# Tuning a minibinder against ThiS

Our target is the thiamine biosynthesis protein ThiS from Alteromonadales.

Target sequence: MKIHINGEPLNLENGASTEENGKVKDTTVADALQQYLSQKQQEMSFAVALNSDFVNKSQYANRLLKDGDSIDVLFPIHGG

Starting minibinder: QSLEEEAEEYAREIKREGGSRLYRAINIYIKWVKLPPSEDAEETFNVFYKYFSSSMSNLSPKHKKLKEIFEELFKKHRELLSQ

Predicted starting complex, target first:
């Protein structure tokens, strides 16, 4: 599936780990963040929105993604 | 007219000048403050506060009113989180 994070395209490998005999297959906001963010960025506090709707940190693993979704990640030192 | 509505109106002006990231961030913040407080609301508020403080430091003087609107919004929302 293809999404955007901060306006940059990101391809997620949903197909390989998706429907393997009905096993876990969902791609979440957490998966996209883990792939997109550097190790240093993952240690920062940040705010996340999915399609302009704020996503609480406790919900990253529960918010499902679909093709064409847009994620915004805001860092406390952005612009600085 | 609310401070939130004023902020949204000025954000459209920022978007027209090519500041799409700042425009999107303003909309996200305005939506966030309308949600029920979460357990990490103070941490989240600080992320927005620092993001906007840094992003708005580069604005031209013609956007002074936007900075004033956001300083009042931050003061208002910080007080609400302290209750």
């Amino acid at each position: 599936m293809k999404i955007h994070i901060n306006g940059e395209p990101l391809n997620l490998e949903n197909g390989a780990s998706t429907e393997e005999n009905g096993k876990v297959k969902d791609t979440t906001v957490a998966d996209a963040l883990q792939q997109y963010l550097s190790q240093k960025q993952q240690e920062m506090s940040f705010a996340v929105a999915l399609n302009s709707d704020f996503v609480n940190k406790s919900q990253y693993a529960n918010r499902l993604l679909k093709d064409g979704d847009s994620i915004d990640v805001l860092f406390p030192i952005h612009g600085g | 007219q609310s401070l939130e509505e004023e902020a949204e109106e000025y954000a459209r002006e920022i978007k027209r000048e090519g500041g799409s990231r700042l425009y999107r961030a303003i909309n996200i913040y305005i939506k966030w403050v309308k949600l029920p407080p979460s357990e990490d609301a103070e941490e989240t508020f600080n992320v927005f506060y620092k993001y906007f403080s840094s992003s708005m430091s580069n604005l031209s003087p013609k956007h002074k009113k936007l900075k004033e609107i956001f300083e009042e919004l931050f003061k208002k929302h910080r007080e609400l989180l302290s209750q």

Every structure and outcome here is a computed prediction, and none has been tested at the bench.

## p.Arg24Lys, p.Lys31Met, p.Thr44Ser

We begin with the starting design as the current lead. Its Arg24 and Lys31 form salt bridges with target Asp72 and Asp53, and its Thr44 rests against target Phe54. The predicted effect is strongly negative, and the mutant cannot be placed reliably on ThiS. Losing a charge pair and a methyl group together may be too much.

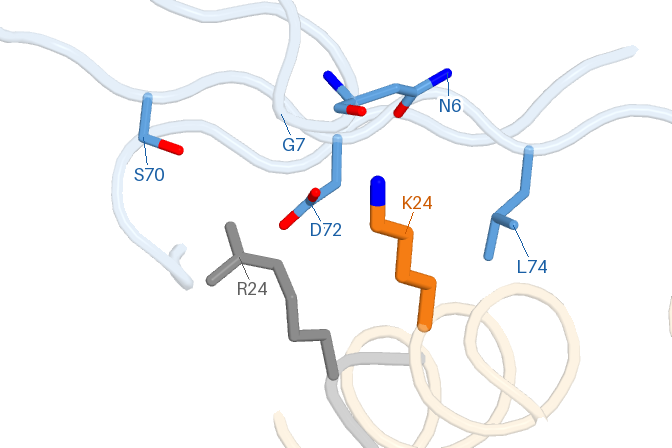
p.Arg24Lys near target Ser70 and Asp72, with the old side chain gray, the new one orange and target residues blue. Dashes in these pictures mark polar contacts in a single prediction; only those that persist from model to model count as bonds in the text.

## p.Ala25Gly, p.Lys50Phe, p.Tyr51Met

In the binder, Ala25 meets target Leu74, Lys50 meets target Pro76, and Tyr51 covers target Leu74 and His78. Here the predicted effect is strongly negative, with no dependable docking. Glycine may loosen the second helix just as an aromatic contact disappears from the third.

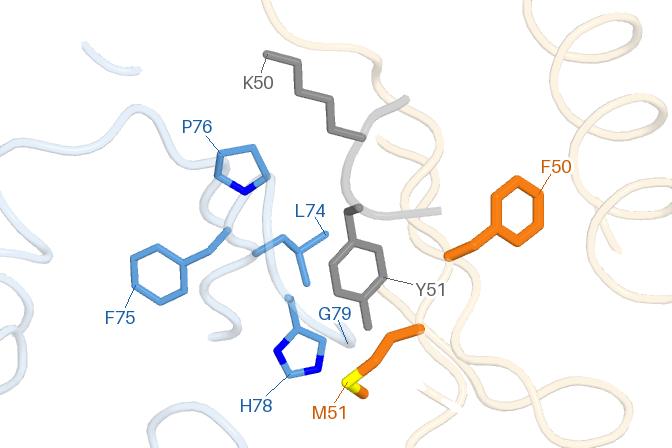
p.Tyr51Met and p.Lys50Phe, laid onto the earlier pose, near target Leu74, Pro76 and His78.

## p.Arg21Tyr, p.Ile28Leu, p.Leu35Ile

Binder Arg21 hydrogen-bonds to target His78, Ile28 nestles against target Ala49, Ser52 and Asp72, and Leu35 touches target Phe54. These substitutions have a strongly negative predicted effect and leave the complex uncertain. Two merely move a branch point, but shape may matter in a snug site.

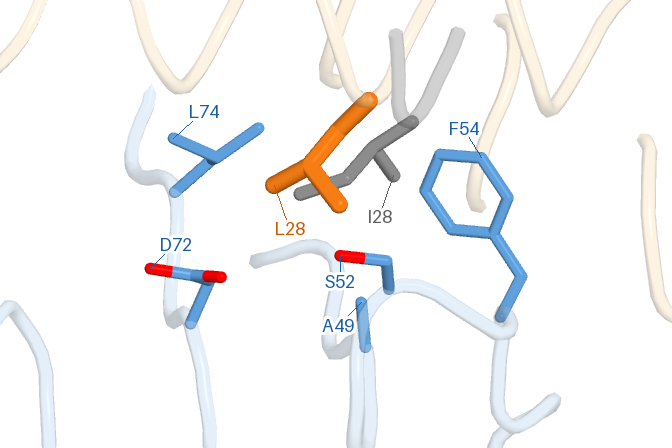
p.Ile28Leu among target Ala49, Ser52 and Asp72.

## p.Ile28Glu, p.Asp40Val, p.Ser54Leu

Alongside Ile28, we change two hydrogen-bonding binder residues: Asp40, paired with target Asn56, and Ser54, paired with the backbone of target Gly80. The predicted effect is sharply negative, and no trustworthy arrangement emerges. Glutamate would sit near target Asp72, inviting repulsion, while valine and leucine side chains cannot make hydrogen bonds.

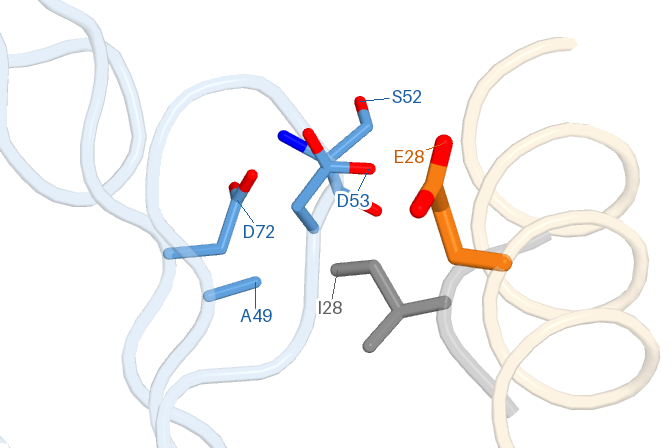
p.Ile28Glu, laid onto the earlier pose, near target Ala49, Ser52 and Asp72.

## p.Val47Leu, p.Phe48Leu, p.Ser54Pro

In the binder's third helix, Val47 lies along target Ser45, Phe46 and Ala47, Phe48 spans target Ala47, Phe54 and Leu74, and Ser54 bonds to target Gly80. We get a strongly negative predicted effect and an unresolved docking. The leucines probably alter the hydrophobic fit, and proline may distort the helix.

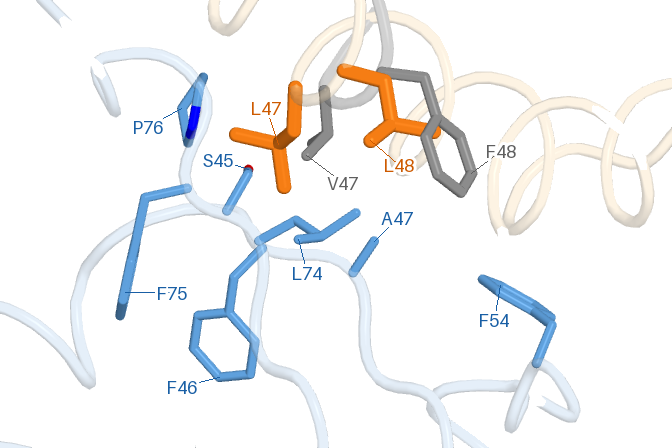
p.Val47Leu and p.Phe48Leu, laid onto the earlier pose, near target Ala47, Phe54 and Leu74.

## p.Trp32Met, p.Val47Met, p.Ser54Asn

Binder Trp32 leans on target Phe54, Val47 follows target residues 45 to 47, and Ser54 reaches target Gly80. The predicted effect is again strongly negative, without a credible complex. Methionine is hydrophobic, but its flexible chain may poorly replace a broad ring or a compact branch.

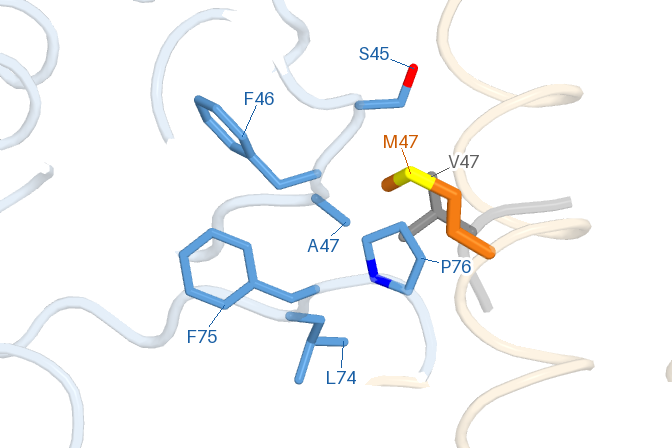
p.Val47Met beside target Ser45, Phe46 and Ala47.

## p.Arg21Leu, p.Ile28Arg, p.Asp40Gln

This mutant alters the binder's contacts with target His78 (Arg21), the Ala49 patch (Ile28) and Asn56 (Asp40). Its predicted effect is heavily negative, and its placement is unreliable. Arginine might pair with target Asp72, but is perhaps too long and polar for the space isoleucine fills.

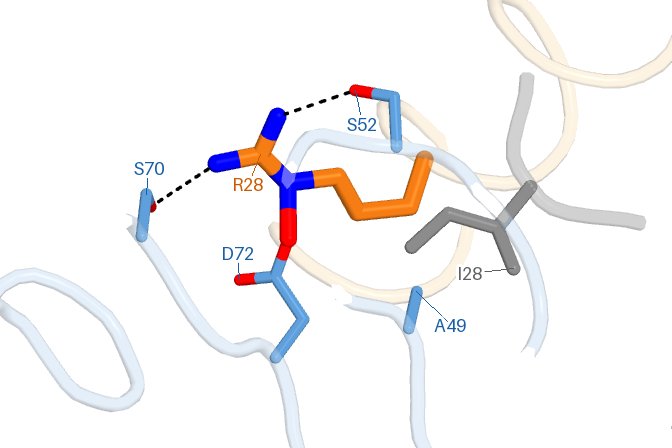
p.Ile28Arg near target Ala49, Ser52 and Asp72.

## p.Ser38Glu, p.Phe70Met, p.Leu81Ile

Ser38, in a binder loop, hydrogen-bonds to target Asn56. Phe70 and Leu81, in the binder's fourth helix, have no lasting contact with ThiS. The predicted effect is positive, and this mutant becomes the current lead.

Glu38 keeps the bond and also lies against target Asn56, although binder Glu43 loses its packing with target Ser45. Glutamate's longer reach may help, but Met70 and Ile81, still off the interface, could contribute through the fold.

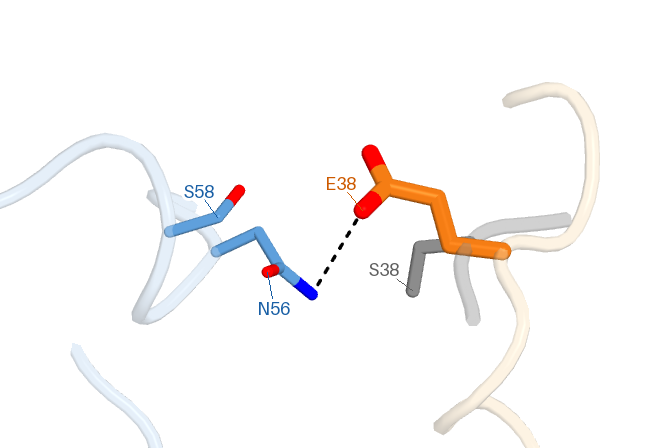
p.Ser38Glu beside target Asn56 and Ser58.

## p.Asn27Ile, p.Leu35Phe, p.Glu38Asp

In the current lead, Asn27 and Leu35 make no consistent target contact, while Glu38 engages target Asn56. The predicted effect is neutral, so the lead stays. Binder Asp38 retains the hydrogen bond without the packing, Ile27 grazes target Ser52, Phe35 finds no regular partner, and Arg24 settles against target Asp72. Either acid seems workable at position 38.

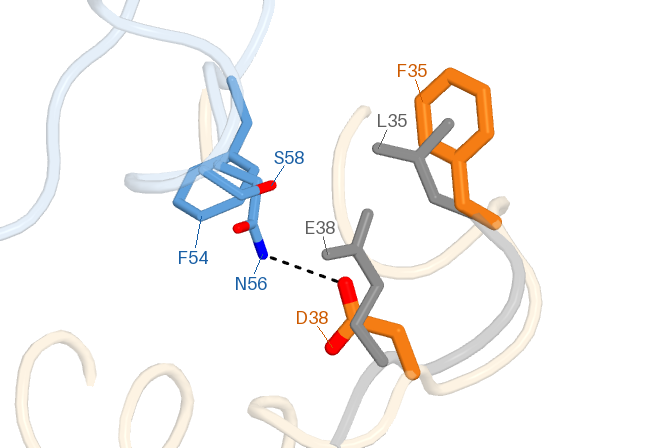
p.Glu38Asp and p.Leu35Phe near target Phe54 and Asn56.

## p.Arg21Leu, p.Thr44Glu, p.Phe48Asn

Binder Arg21 now rests on target Asn6, while Thr44 and Phe48 share target Phe54, with Phe48 also reaching Ala47 and Leu74. For this mutant the predicted effect is strongly negative, and the docking becomes uncertain. Putting a charge and an amide against a hydrophobic patch is a likely cause.

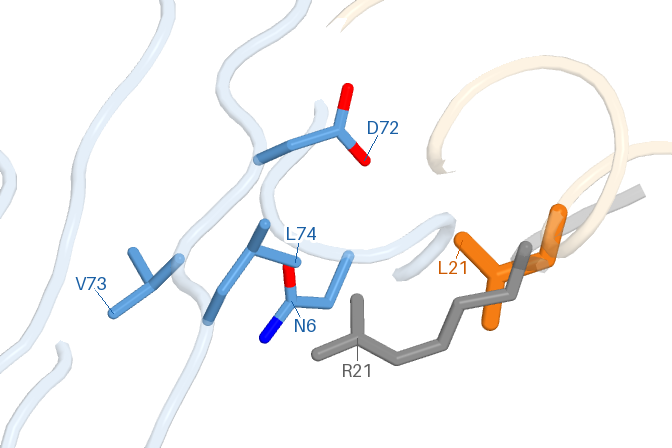
p.Arg21Leu, laid onto the earlier pose, near target Asn6 and Leu74.

## p.Ile28Leu, p.Thr44Leu, p.Lys50Val

Binder Ile28 touches target Ala49, Ser52 and Asp72, Thr44 touches target Phe54, and Lys50 touches target Pro76. The predicted effect is negative.

Leu28 trades target Ser52 and Asp72 for Phe54, Leu44 adds target Ala47, and Val50 keeps target Pro76. Despite small gains elsewhere, binder Lys31 loses its salt bridge and Asp40 its hydrogen bond. The leucines may shift the binder enough to strain those polar links.

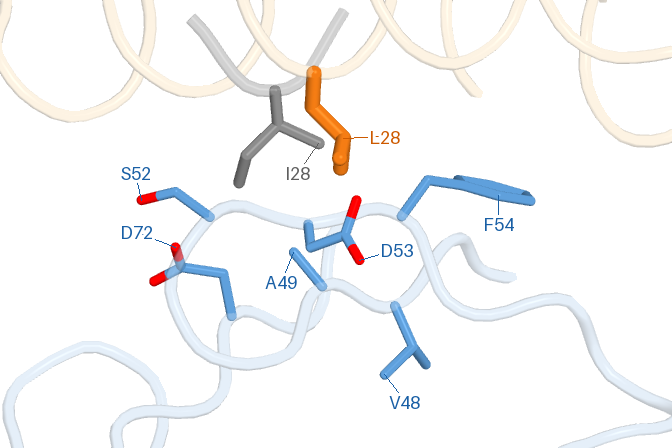
p.Ile28Leu near target Ala49, Ser52 and Phe54.

## p.Arg24Lys, p.Lys31Arg, p.Lys50Ala

We return to the binder's salt bridges, Arg24 with target Asp72 and Lys31 with target Asp53, and shorten Lys50 beside target Pro76. The predicted effect is essentially nil, and the lead is unchanged.

Arg31 preserves the bridge and the contacts with target Ser52, Ala50 still reaches target Pro76, and Lys24 only brushes target Asp72. So p.Arg24Lys can be tolerated, which suggests its companions mattered in our first mutant.

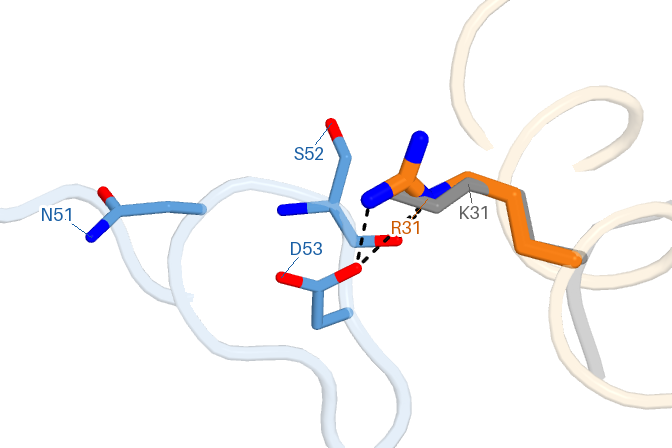
p.Lys31Arg beside target Ser52 and Asp53.

## p.Asn27Pro, p.Phe48Pro, p.Ser54Ala

Binder Asn27 has no regular partner, Phe48 covers the target's hydrophobic patch, and Ser54 now bonds to the backbone of target His78. The predicted effect is severely negative, with no convincing placement. Prolines probably disrupt both contacting helices, besides removing a central ring.

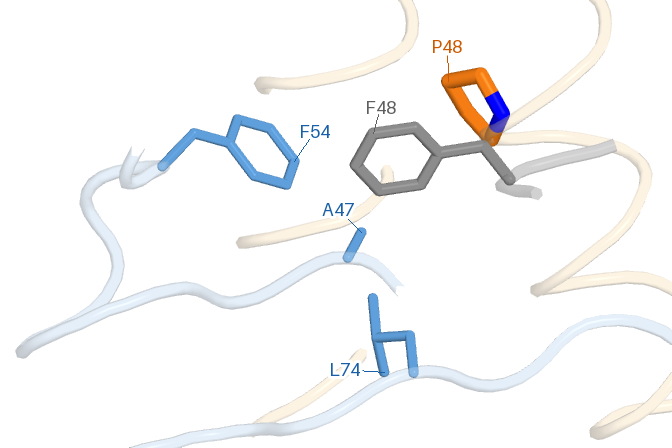
p.Phe48Pro facing target Ala47, Phe54 and Leu74.

## p.Arg21Val, p.Ile28Leu, p.Phe48Leu

Binder Arg21 touches target Asn6, Ile28 occupies the Ala49 patch, and Phe48 bridges target Ala47, Phe54 and Leu74. A strongly negative predicted effect follows.

Val21 scarcely reaches its partner, Leu28 keeps isoleucine's contacts, and Leu48 holds only target Phe54. Binder Asp40 and Glu43 also lose polar links to target Asn56 and Lys57. Leucine looks too small to replace the ring, though it is not tested alone.

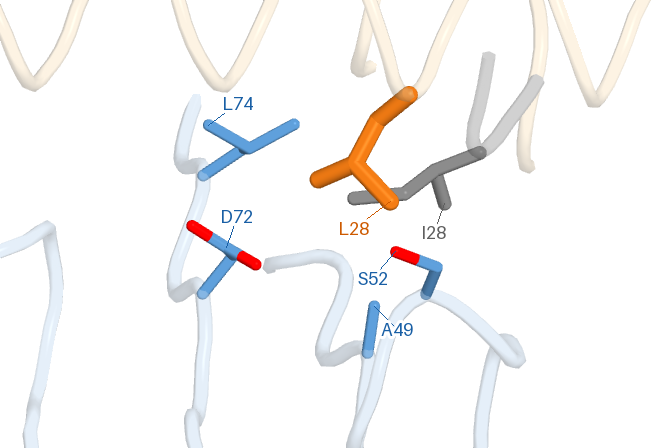
p.Ile28Leu among target Ala49, Ser52 and Asp72.

## p.Lys50Ser, p.Tyr51Arg, p.Ser57Lys

In the binder's third helix, Lys50 rests on target Pro76, Tyr51 lies against target Leu74 and Phe75, and Ser57 has no stable partner. The predicted effect is positive, and we carry all three forward in the current lead.

Ser50 touches target Ile77 and hydrogen-bonds to its backbone. Arg51 lies along target Leu74, Phe75 and Ile77 and bonds to the backbone of Phe75. Binder Lys57 stays free, Asp40 gains a bond to the backbone of target Lys57, and Val47 gains target Leu74 as Ala25 loses it. The new backbone bonds plausibly explain the gain, though no substitution is isolated.

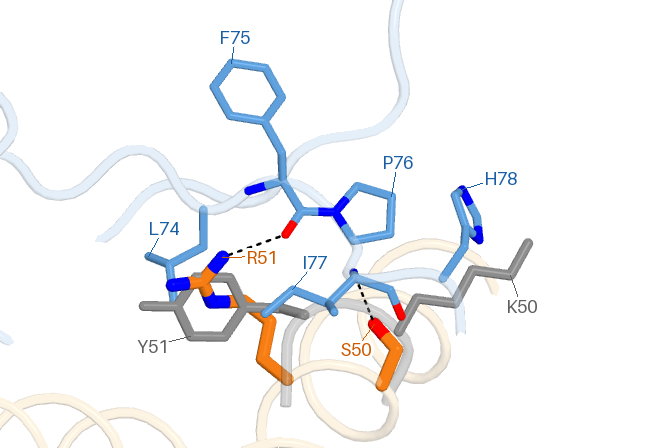
p.Tyr51Arg and p.Lys50Ser along target Leu74, Phe75 and Ile77.

## p.Asn27Lys, p.Glu42Lys, p.Ser50Lys

Binder Asn27 skims target Ser52, Glu42 has no settled contact, and Ser50 bonds to target Ile77. The predicted effect is strongly negative.

Lys27 and Lys42 add no contacts, Lys50 returns to target Pro76 without the backbone bond, and binder Asp40 releases target Lys57. This supports a role for serine, although the added positive charge could also be responsible.

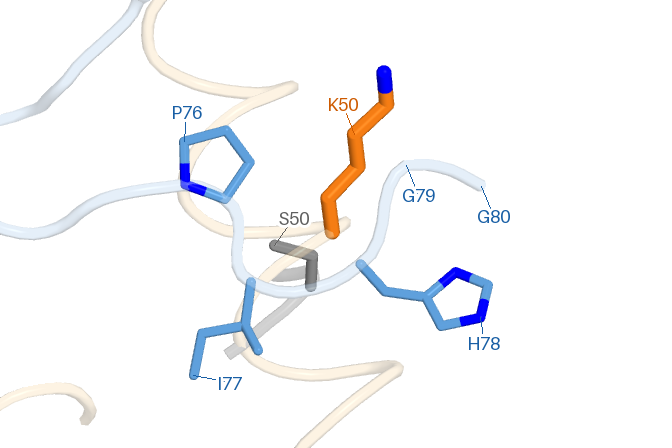
p.Ser50Lys near target Pro76 and Ile77.

## p.Ile28Glu, p.Glu43Lys, p.Arg51Lys

Binder Ile28 sits by target Ala49 and Asp72, Glu43 hydrogen-bonds to target Ser45, and Arg51 grips target Leu74, Phe75 and Ile77. Together the substitutions have a strongly negative predicted effect, and the docking is doubtful. An acid near target Asp72 is again suspect, as is the charge reversal at position 43.

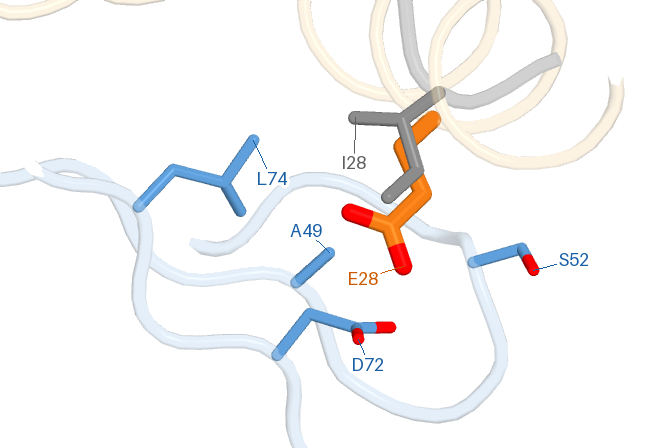
p.Ile28Glu, laid onto the earlier pose, near target Ala49 and Asp72.

## p.Arg24Met, p.Trp32Phe, p.Glu38Arg

Binder Arg24 bonds to target Ser70 and Asp72, Trp32 meets target Phe54, and Glu38 bonds to target Asn56. The predicted effect is strongly negative.

Met24 touches target Asp72 and Leu74, and Arg38 touches target Asn56, but neither keeps a polar bond. Phe32 still meets target Phe54, which binder Phe48 loses and Ile28 gains. Mere contact apparently cannot make up for the lost bonds and rearranged core.

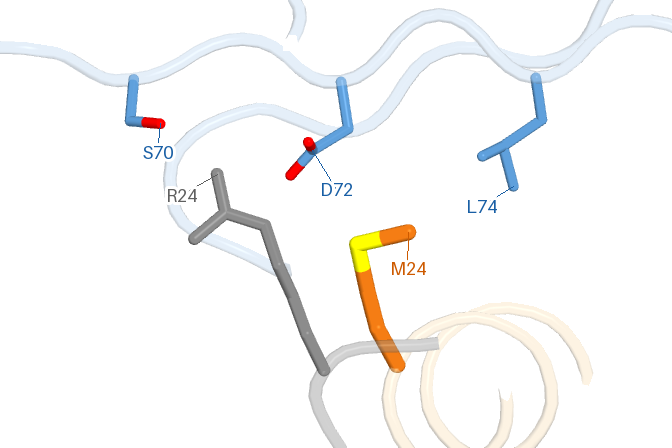
p.Arg24Met near target Ser70, Asp72 and Leu74.

## p.Lys31Ser, p.Glu43Val, p.Phe48Tyr

Binder Lys31 pairs with target Asp53, Glu43 bonds to target Ser45, and Phe48 fills the hydrophobic center. The predicted effect is strongly negative, leaving no reliable complex. Two polar anchors are removed, and tyrosine's hydroxyl may be awkward to bury.

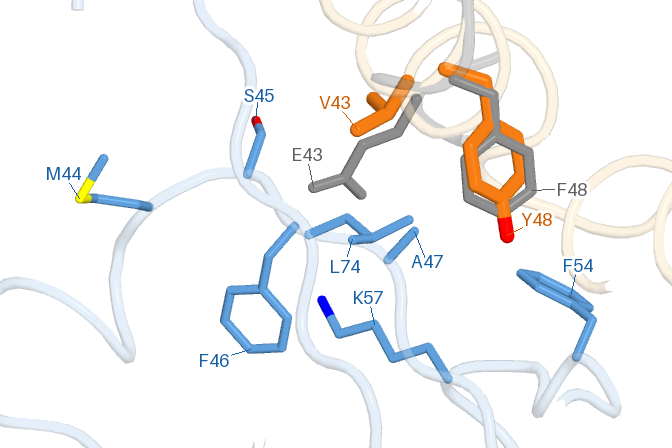
p.Phe48Tyr and p.Glu43Val near target Ser45, Ala47, Phe54 and Leu74.

## What ThiS wants from a binder

The best design carries p.Ser38Glu, p.Lys50Ser, p.Tyr51Arg, p.Ser57Lys, p.Phe70Met and p.Leu81Ile. Its interface is confidently modelled, and the predicted effect relative to the start is strongly positive.

Final sequence: QSLEEEAEEYAREIKREGGSRLYRAINIYIKWVKLPPEEDAEETFNVFYSRFSSSMKNLSPKHKKLKEIMEELFKKHRELISQ

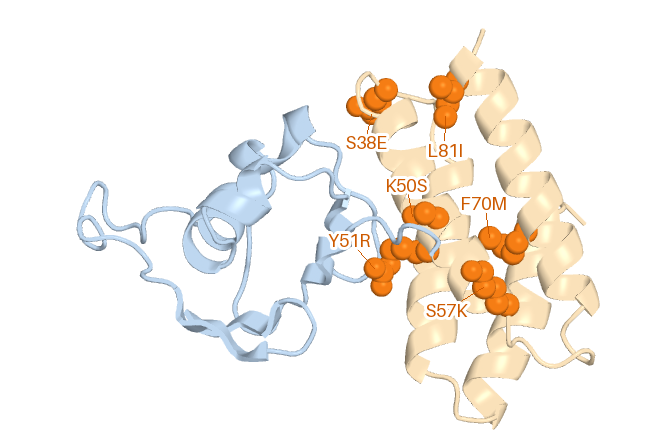
The final complex, with the target pale blue, the binder pale orange and the substituted side chains as orange spheres.

Because substitutions always come in groups, the lessons for single positions are inferences. The predictions favor a closely fitted hydrophobic center over target Ala47, Ala49, Phe54 and Leu74: branched Ile28 and Val47, aromatic Trp32 and Phe48, and compact Thr44. Every mutant altering one of these binder residues fares worse.

Around that center, they favor positive charges at binder positions 24 and 31, facing target Asp72 and Asp53, and acids at 38, 40 and 43, facing target Asn56, Lys57 and Ser45. They also favor a small hydroxyl at 50 and arginine at 51, bonding to the backbone of target Ile77 and Phe75.

What they disfavor is charge in the hydrophobic center, a smaller residue in place of Phe48, prolines in the contacting helices, and trading polar anchors for side chains that only touch the target.